# Editing a minibinder against the phosphohistidine phosphatase SixA

The target, SixA from Gammaproteobacteria: MLLTLWRHGEAGSATTDEGRALTPRGREEVVAMAQDYVAWAGVSGLGLVSLLLHSPYQRTVETAELLGEQVRPGSQKVDPSLAPGAYPEAFSENDYLGHEHIVMVSHQPFVSQAIAVWVDDVTLAPLAPGGYSTLEVTCLDRGGATLLRHCPDPRDLASKAQA

The starting 91-residue minibinder: MEISLEELREAAARAARARGVDEEEAVREAERIYETMGNAEVALDAILLRLLGEDGGLTDEAYARILATMDEEDRASLHRAFEERHNVELP

Folding the sequences together gives this model.
């Protein structure tokens, strides 16, 4: 099973935390990272994302909408387990039987914690807003996944383009 | 705003009590992380992240690197999630 963990884009201020929307920069960075993902997935011969899951928070809803426009997942659902306070032990690969590739749009620190734990590599750069990693999962336990792609920072795309 | 080392100890004990785990162990872990990172707020966030899971988390250095990517609003979201899940008030 493939699993992609995506940190929501940069968010602005609001009267409630749940209502914080993406900034214009956050939206631009998510679009650019979605384009990077699609290009890499195409070259790598990856199939379609079968399921896109996201937190119920506005910043993750908006990130998922932007991703969905380019990634075109088989289905897209809200998953309250991805809200702030998510933790790796709450997830089991057995809940996703039949899905070839799942995308999870969620929050720091969970997204970076989960990657480090499941890959068993504490040296990986943490995800910046809009960053993502794609894993190949045997099981959702420590060391039960391997890292296929690590794109932690949208600003790295700009640096590569200018080189 | 920064919290004091004493506030860190109290918050760690309160969070551990709310979670139903050993208070003295949580305080010792918070102090150890504080000694490593030199920041009481980061140490508190690391303890909260560990207490959200059952099997523990990462090394102190890995937590520090992850938490350093969070702004104050992201940290507030983490604190609120812990407070709501465990019916506790944190500094």
């Amino acid at each position: 099973m493939l699993l992609t963990l995506w940190r929501h884009g940069e968010a602005g201020s609001a009267t409630t935390d749940e209502g914080r929307a993406l900034t214009p920069r956050g939206r631009e960075e998510v679009v650019a990272m979605a384009q990077d993902y699609v290009a890499w997935a195409g070259v790598s011969g990856l199939g379609l994302v079968s399921l896109l899951l996201h937190s119920p928070y506005q910043r993750t809803v908006e990130t998922a909408e932007l991703l969905g426009e380019q990634v075109r997942p088989g289905s897209q659902k809200v998953d309250p387990s991805l809200a702030p306070g998510a933790y790796p032990e709450a997830f089991s690969e057995n809940d996703y039987l039949g899905h070839e590739h799942i995308v999870m749009v969620s929050h720091q620190p969970f997204v970076s914690q989960a990657i480090a734990v499941w890959v068993d590599d504490v040296t990986l750069a943490p995800l910046a807003p809009g960053g993502y990693s794609t894993l190949e999962v045997t099981c959702l336990d420590r060391g039960g996944a391997t890292l296929l792609r690590h794109c932690p920072d949208p600003r790295d795309l700009a640096s590569k383009a200018q080189a | 705003m920064e919290i004091s080392l004493e506030e860190l100890r109290e918050a760690a004990a309160r969070a551990a009590r709310a979670r139903g785990v050993d208070e003295e162990e949580a305080v010792r872990e918070a102090e150890r992380i504080y000694e490593t990172m030199g920041n009481a707020e980061v140490a508190l966030d690391a303890i909260l992240l560990r207490l959200l899971g059952e099997d523990g988390g990462l090394t102190d250095e890995a937590y520090a690197r992850i938490l350093a990517t969070m702004d104050e609003e992201d940290r507030a979201s983490l604190h609120r999630a812990f407070e709501e899940r465990h019916n506790v008030e944190l500094p």

The site is built from target loops, including those bearing Pro84 to Tyr87 and Val122 to Pro126, a helix running from Pro109 to Val117, and a charged patch around Arg7, Asp17 and Arg20. The binder faces it chiefly with helices 4 and 5. All structures and binding outcomes here are computational estimates, untested by experiment. Each mutant is made from, and compared with, the best design so far, called the incumbent.

## T36L

Binder Thr36, in helix 2, has no steady target contact. Upon T36L, the complex is predicted to form about as readily. Leucine also stays clear of the target, and the starting design remains the incumbent.

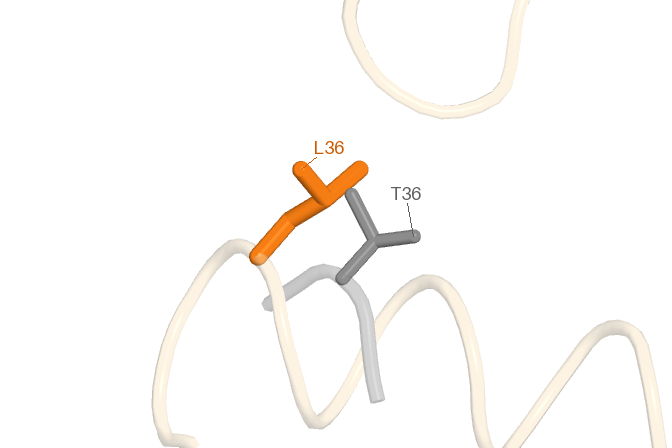
T36L, with the old side chain gray and the new one orange; target residues, blue in close-ups, are too distant to appear. Only one of the repeated predictions is pictured each time, with dashes for its possible hydrogen bonds; some don't hold up in repeat predictions, and the text doesn't count them.

## R65M/D74N

Binder Arg65, in helix 4, rests on target Pro126, while Asp74, in helix 5, forms a salt bridge with target Arg7. When R65M/D74N is introduced, the predicted complex is far weaker. The mutant cannot be placed reliably and is discarded. Neutral asparagine cannot keep the salt bridge, a plausible cause, although the two edits are not separated.

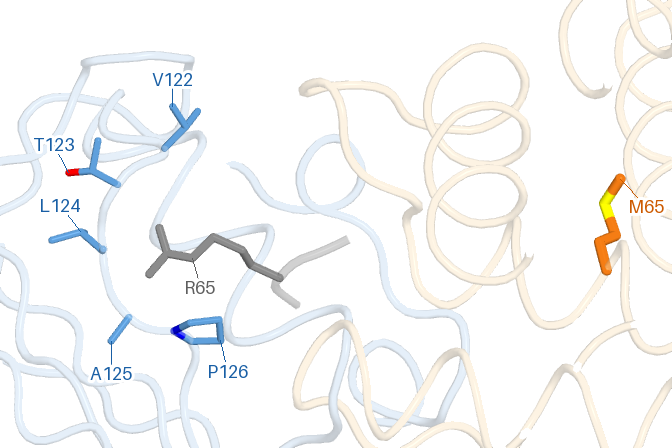
R65M near target Val122 to Pro126, with the mutant laid onto the earlier pose.

## G57Y

The binder's loop residue Gly57 hydrogen-bonds through its backbone to target Arg142. For G57Y, predicted binding is flat. The bond survives, presumably because it needs no particular side chain, and binder Glu54 gains contact with target Tyr87. The incumbent stands.

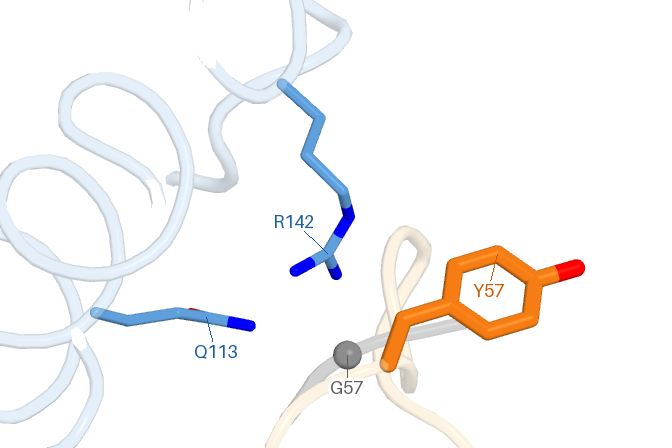
G57Y with target Gln113 and Arg142.

## L58K

In the same loop, binder Leu58 lies against target Gln113, Ala116 and Val117. Upon L58K, the modelled complex forms about as readily. Lysine makes no steady contact, and binder Thr69 loses its bonds to target Arg7. Binder Tyr63, however, reaches target Val117 and Arg142, which may compensate. Leucine is retained.

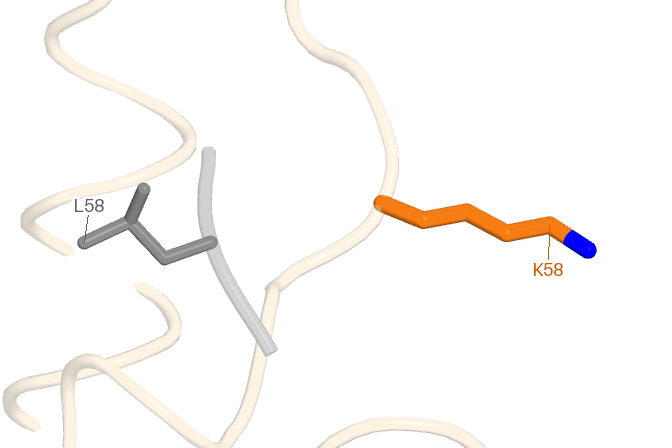
L58K, with the old binder laid onto the new pose and no target residue close enough to draw.

## G53N/M70Q

Binder Gly53 grazes target Tyr87 and Glu89, and Met70, in the loop after helix 4, contacts target Gln108 and Pro109. With G53N/M70Q, the predicted complex is weaker. Asn53 remains peripheral, while Gln70 keeps only Gln108. Binder Leu78 also leaves Pro109, and salt bridges rearrange, with binder Glu73 losing target Arg20. Poorer nonpolar cover of the proline may be responsible, but neither edit is isolated. Both are dropped.

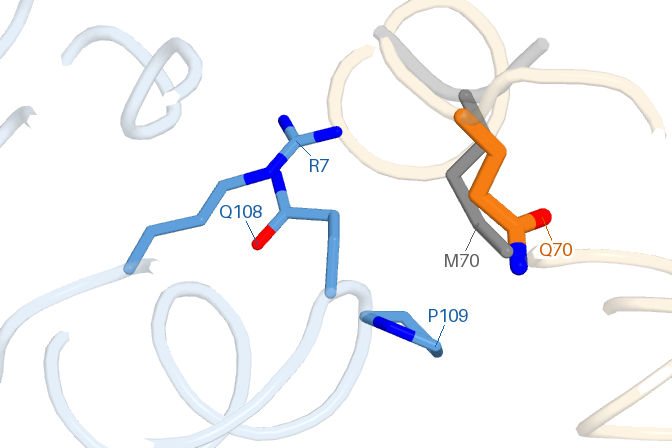
M70Q with target Arg7, Gln108 and Pro109.

## A64V

Binder Ala64, in helix 4, makes no lasting contact with the target. For A64V, predicted binding is up. Valine makes none either, so the contacts do not explain the gain. This mutant becomes the incumbent.

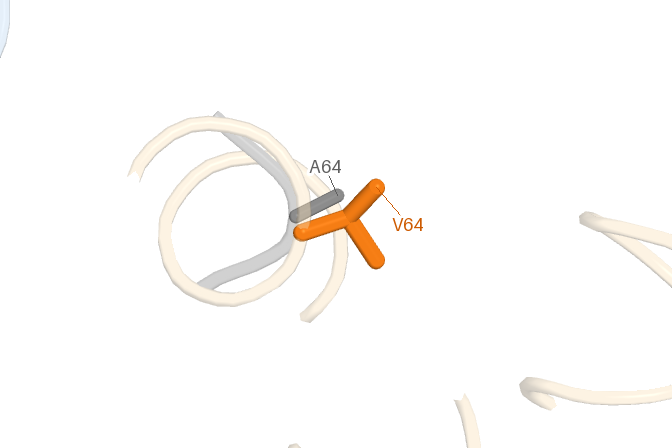
A64V, with no target residue within drawing range.

## Y63V

The neighbouring binder residue, Tyr63, only brushes target Gln113. Upon Y63V, the complex is predicted to form more readily. Valine has no steady contact; binder Glu54 now meets target Glu89, and Leu58 leaves target Ala116. Removing a bulky ring that contributes little may let the binder settle better. The edit is carried forward.

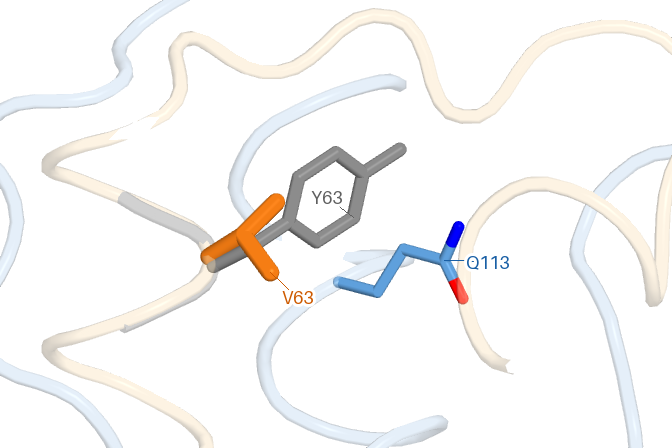
Y63V with target Gln113.

## L49Y/G57A

Binder Leu49, in helix 3, sits against target Pro109 and Gln113, and Gly57 bonds to target Arg142. When L49Y/G57A is introduced, the modelled complex is weaker. Tyr49 keeps both partners, but Ala57 loses the bond. Since tyrosine at 57 preserved it, losing glycine is an insufficient explanation, and crowding at 49 may contribute. Neither edit is kept.

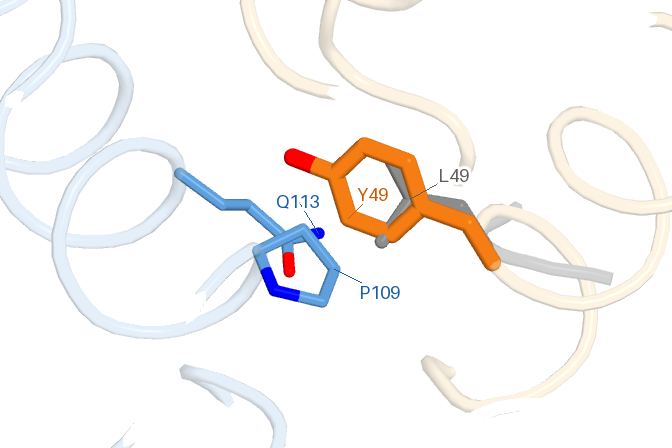
L49Y with target Pro109 and Gln113.

## E54M/V63L

The binder's loop residue Glu54 touches target Glu89, while Val63 has no steady partner. For E54M/V63L, predicted binding is up. Met54 lies on target Gly85 and Tyr87 and bonds through its backbone to Gln113, which Leu63 also reaches. Binder Gly56 gains a backbone bond to Glu89 and Leu67 meets target Pro109, while binder Leu49 and Leu52 lose their contacts. Replacing an acid near another acid with a flexible, nonpolar chain plausibly helps, though the credit cannot be divided. Both edits enter the incumbent.

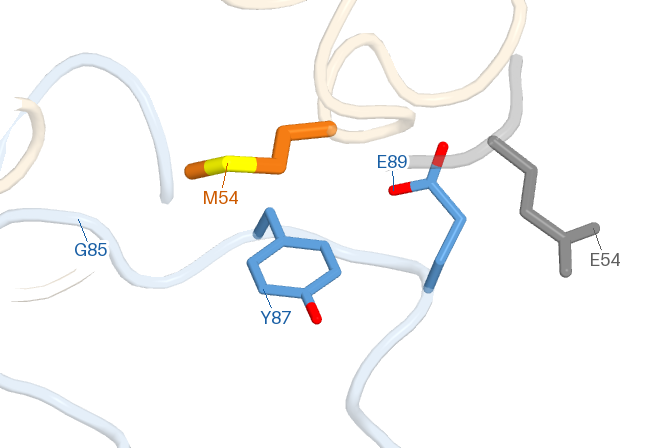
E54M with target Gly85, Tyr87 and Glu89, the old binder laid onto the new pose.

## L51V

Binder Leu51, in helix 3, does not engage the target. Upon L51V, the complex is expected to form about as readily. Valine is likewise out of contact, and the incumbent is unchanged.

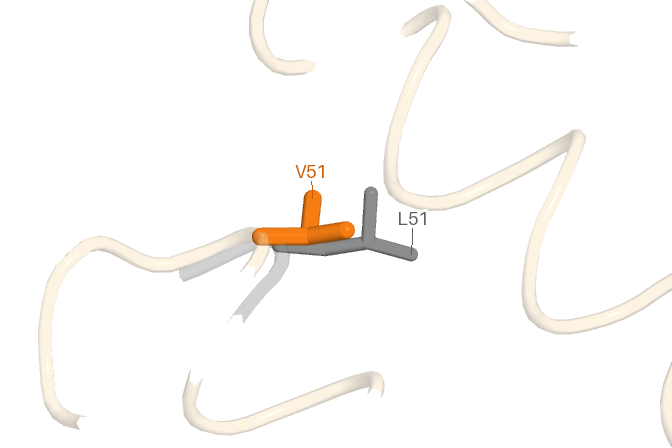
L51V, with no target residue near enough to show.

## E73D

Binder Glu73, in helix 5, rests against target Arg20 in a salt bridge. With E73D, the predicted complex is essentially no different. Aspartate keeps both the contact and the bridge, suggesting that either acid serves. Glutamate stays.

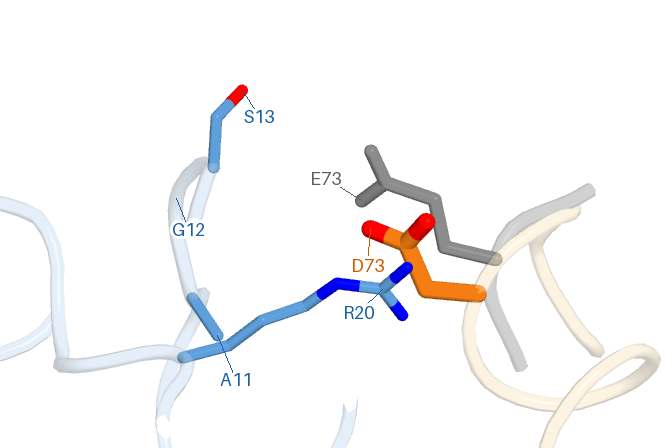
E73D with target Ala11, Gly12, Ser13 and Arg20.

## L78I

Further along helix 5, binder Leu78 contacts target Pro109. For L78I, predicted binding is down. Isoleucine touches both Pro109 and target Pro84, but binder Leu63 loses target Gln113. Branching close to the backbone may shift how the helix sits, outweighing the added contact. The edit is rejected.

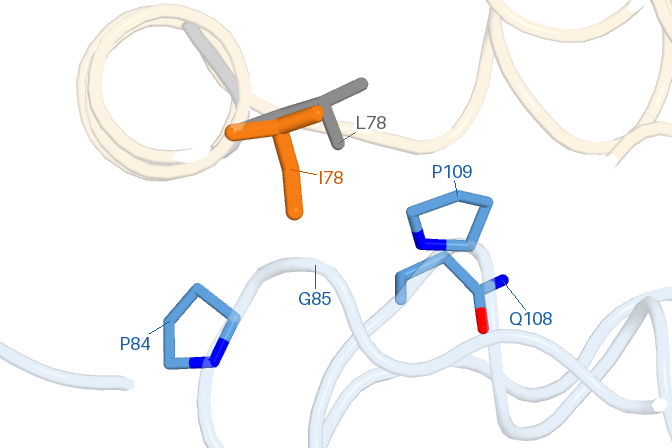
L78I with target Pro84, Gly85, Gln108 and Pro109.

## M54S/R65Y

Binder Met54 engages target Gly85, Tyr87 and Gln113, and Arg65 now hydrogen-bonds to the backbone of target Val122 and Leu124. Upon M54S/R65Y, the modelled complex forms less readily. Ser54 exchanges methionine's contacts for a hydrogen bond to target Glu89, which binder Gly56 releases. Tyr65 gives up arginine's bonds and rests on target Pro126. Either change could be costly, and both are discarded.

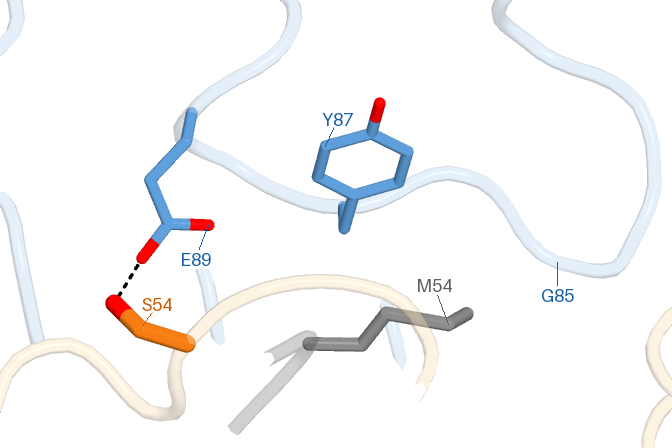
M54S with target Gly85, Tyr87 and Glu89.

## L63F

Binder Leu63 lies against target Gln113. When L63F is introduced, the predicted complex is far weaker. Phenylalanine still touches Gln113, while binder Arg85 loses its bond to the backbone of target Pro84 and Thr69 gains one to target Arg7. These shifts hardly explain so large a loss, but together with Y63V the result suggests that aromatic rings fit poorly here. Leucine stays.

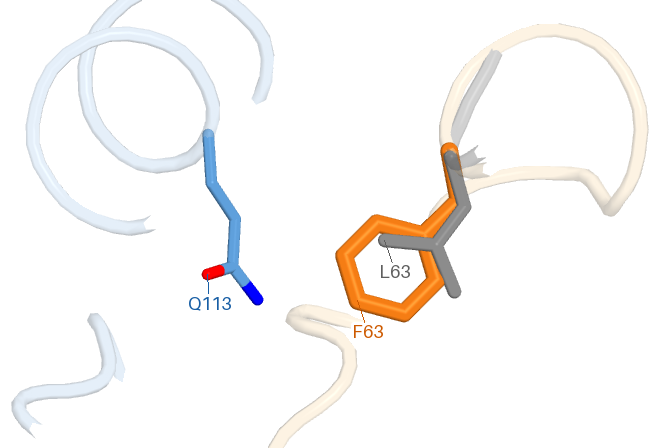
L63F with target Gln113.

## R65Y

This mutant changes only binder Arg65, which bonds to the backbone of target Val122 and Leu124. For R65Y, predicted binding is flat. Tyrosine again rests on target Pro126, perhaps offsetting the lost bonds. The setback of M54S/R65Y therefore probably arises from serine at 54. The incumbent stands.

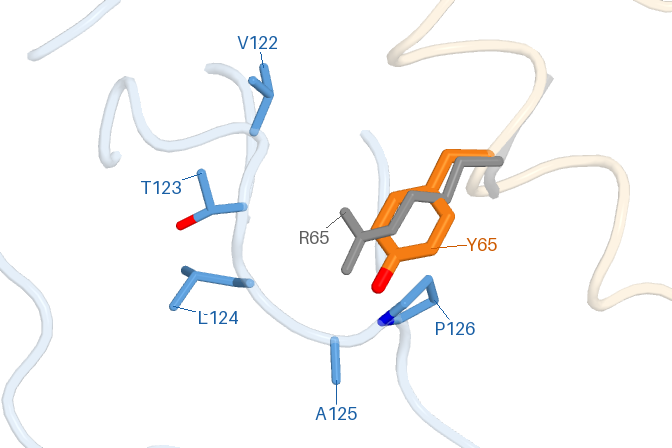
R65Y with target Val122 to Pro126.

## The final design and what SixA favors

The best design carries E54M/Y63L/A64V and is predicted to bind far better than the start, with a confidently modelled interface.

Its sequence: MEISLEELREAAARAARARGVDEEEAVREAERIYETMGNAEVALDAILLRLLGMDGGLTDEALVRILATMDEEDRASLHRAFEERHNVELP

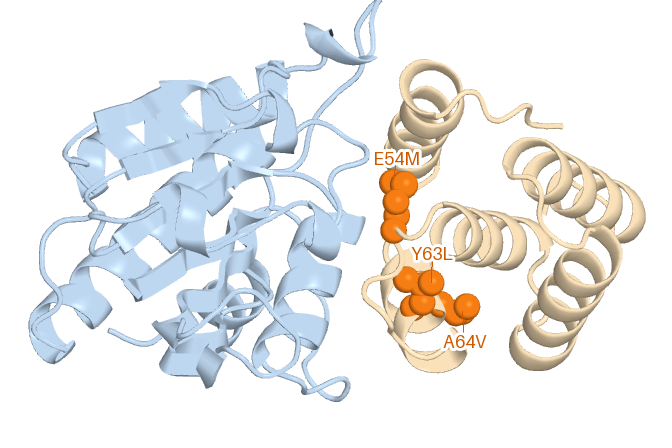
The final complex, with the target pale blue, the binder pale orange and side chains that differ from the start as orange spheres.

The predictions favor nonpolar cover of target Pro109, supplied by binder Ile66, Leu67, Met70 and Leu78, with leucine preferred to isoleucine at 78. They favor methionine at binder 54, against target Gly85 and Tyr87, and a modest aliphatic side chain at 63, beside target Gln113. Valine at 64 helps without touching the target.

At the charged patch, the model pairs binder Asp74 with target Arg7, either acid at 73 with target Arg20, and binder Arg80 with target Glu18, while binder Ser77 bonds to target Asp17 and Arg59. Binder positions 36, 51, 57, 58 and 65 each tolerate a single substitution.

The predictions argue against aromatic rings at binder 63 and, probably, serine at 54. Neutralizing Asp74, making Met70 polar and enlarging Leu49 also warrant caution, although each is tested only alongside another edit.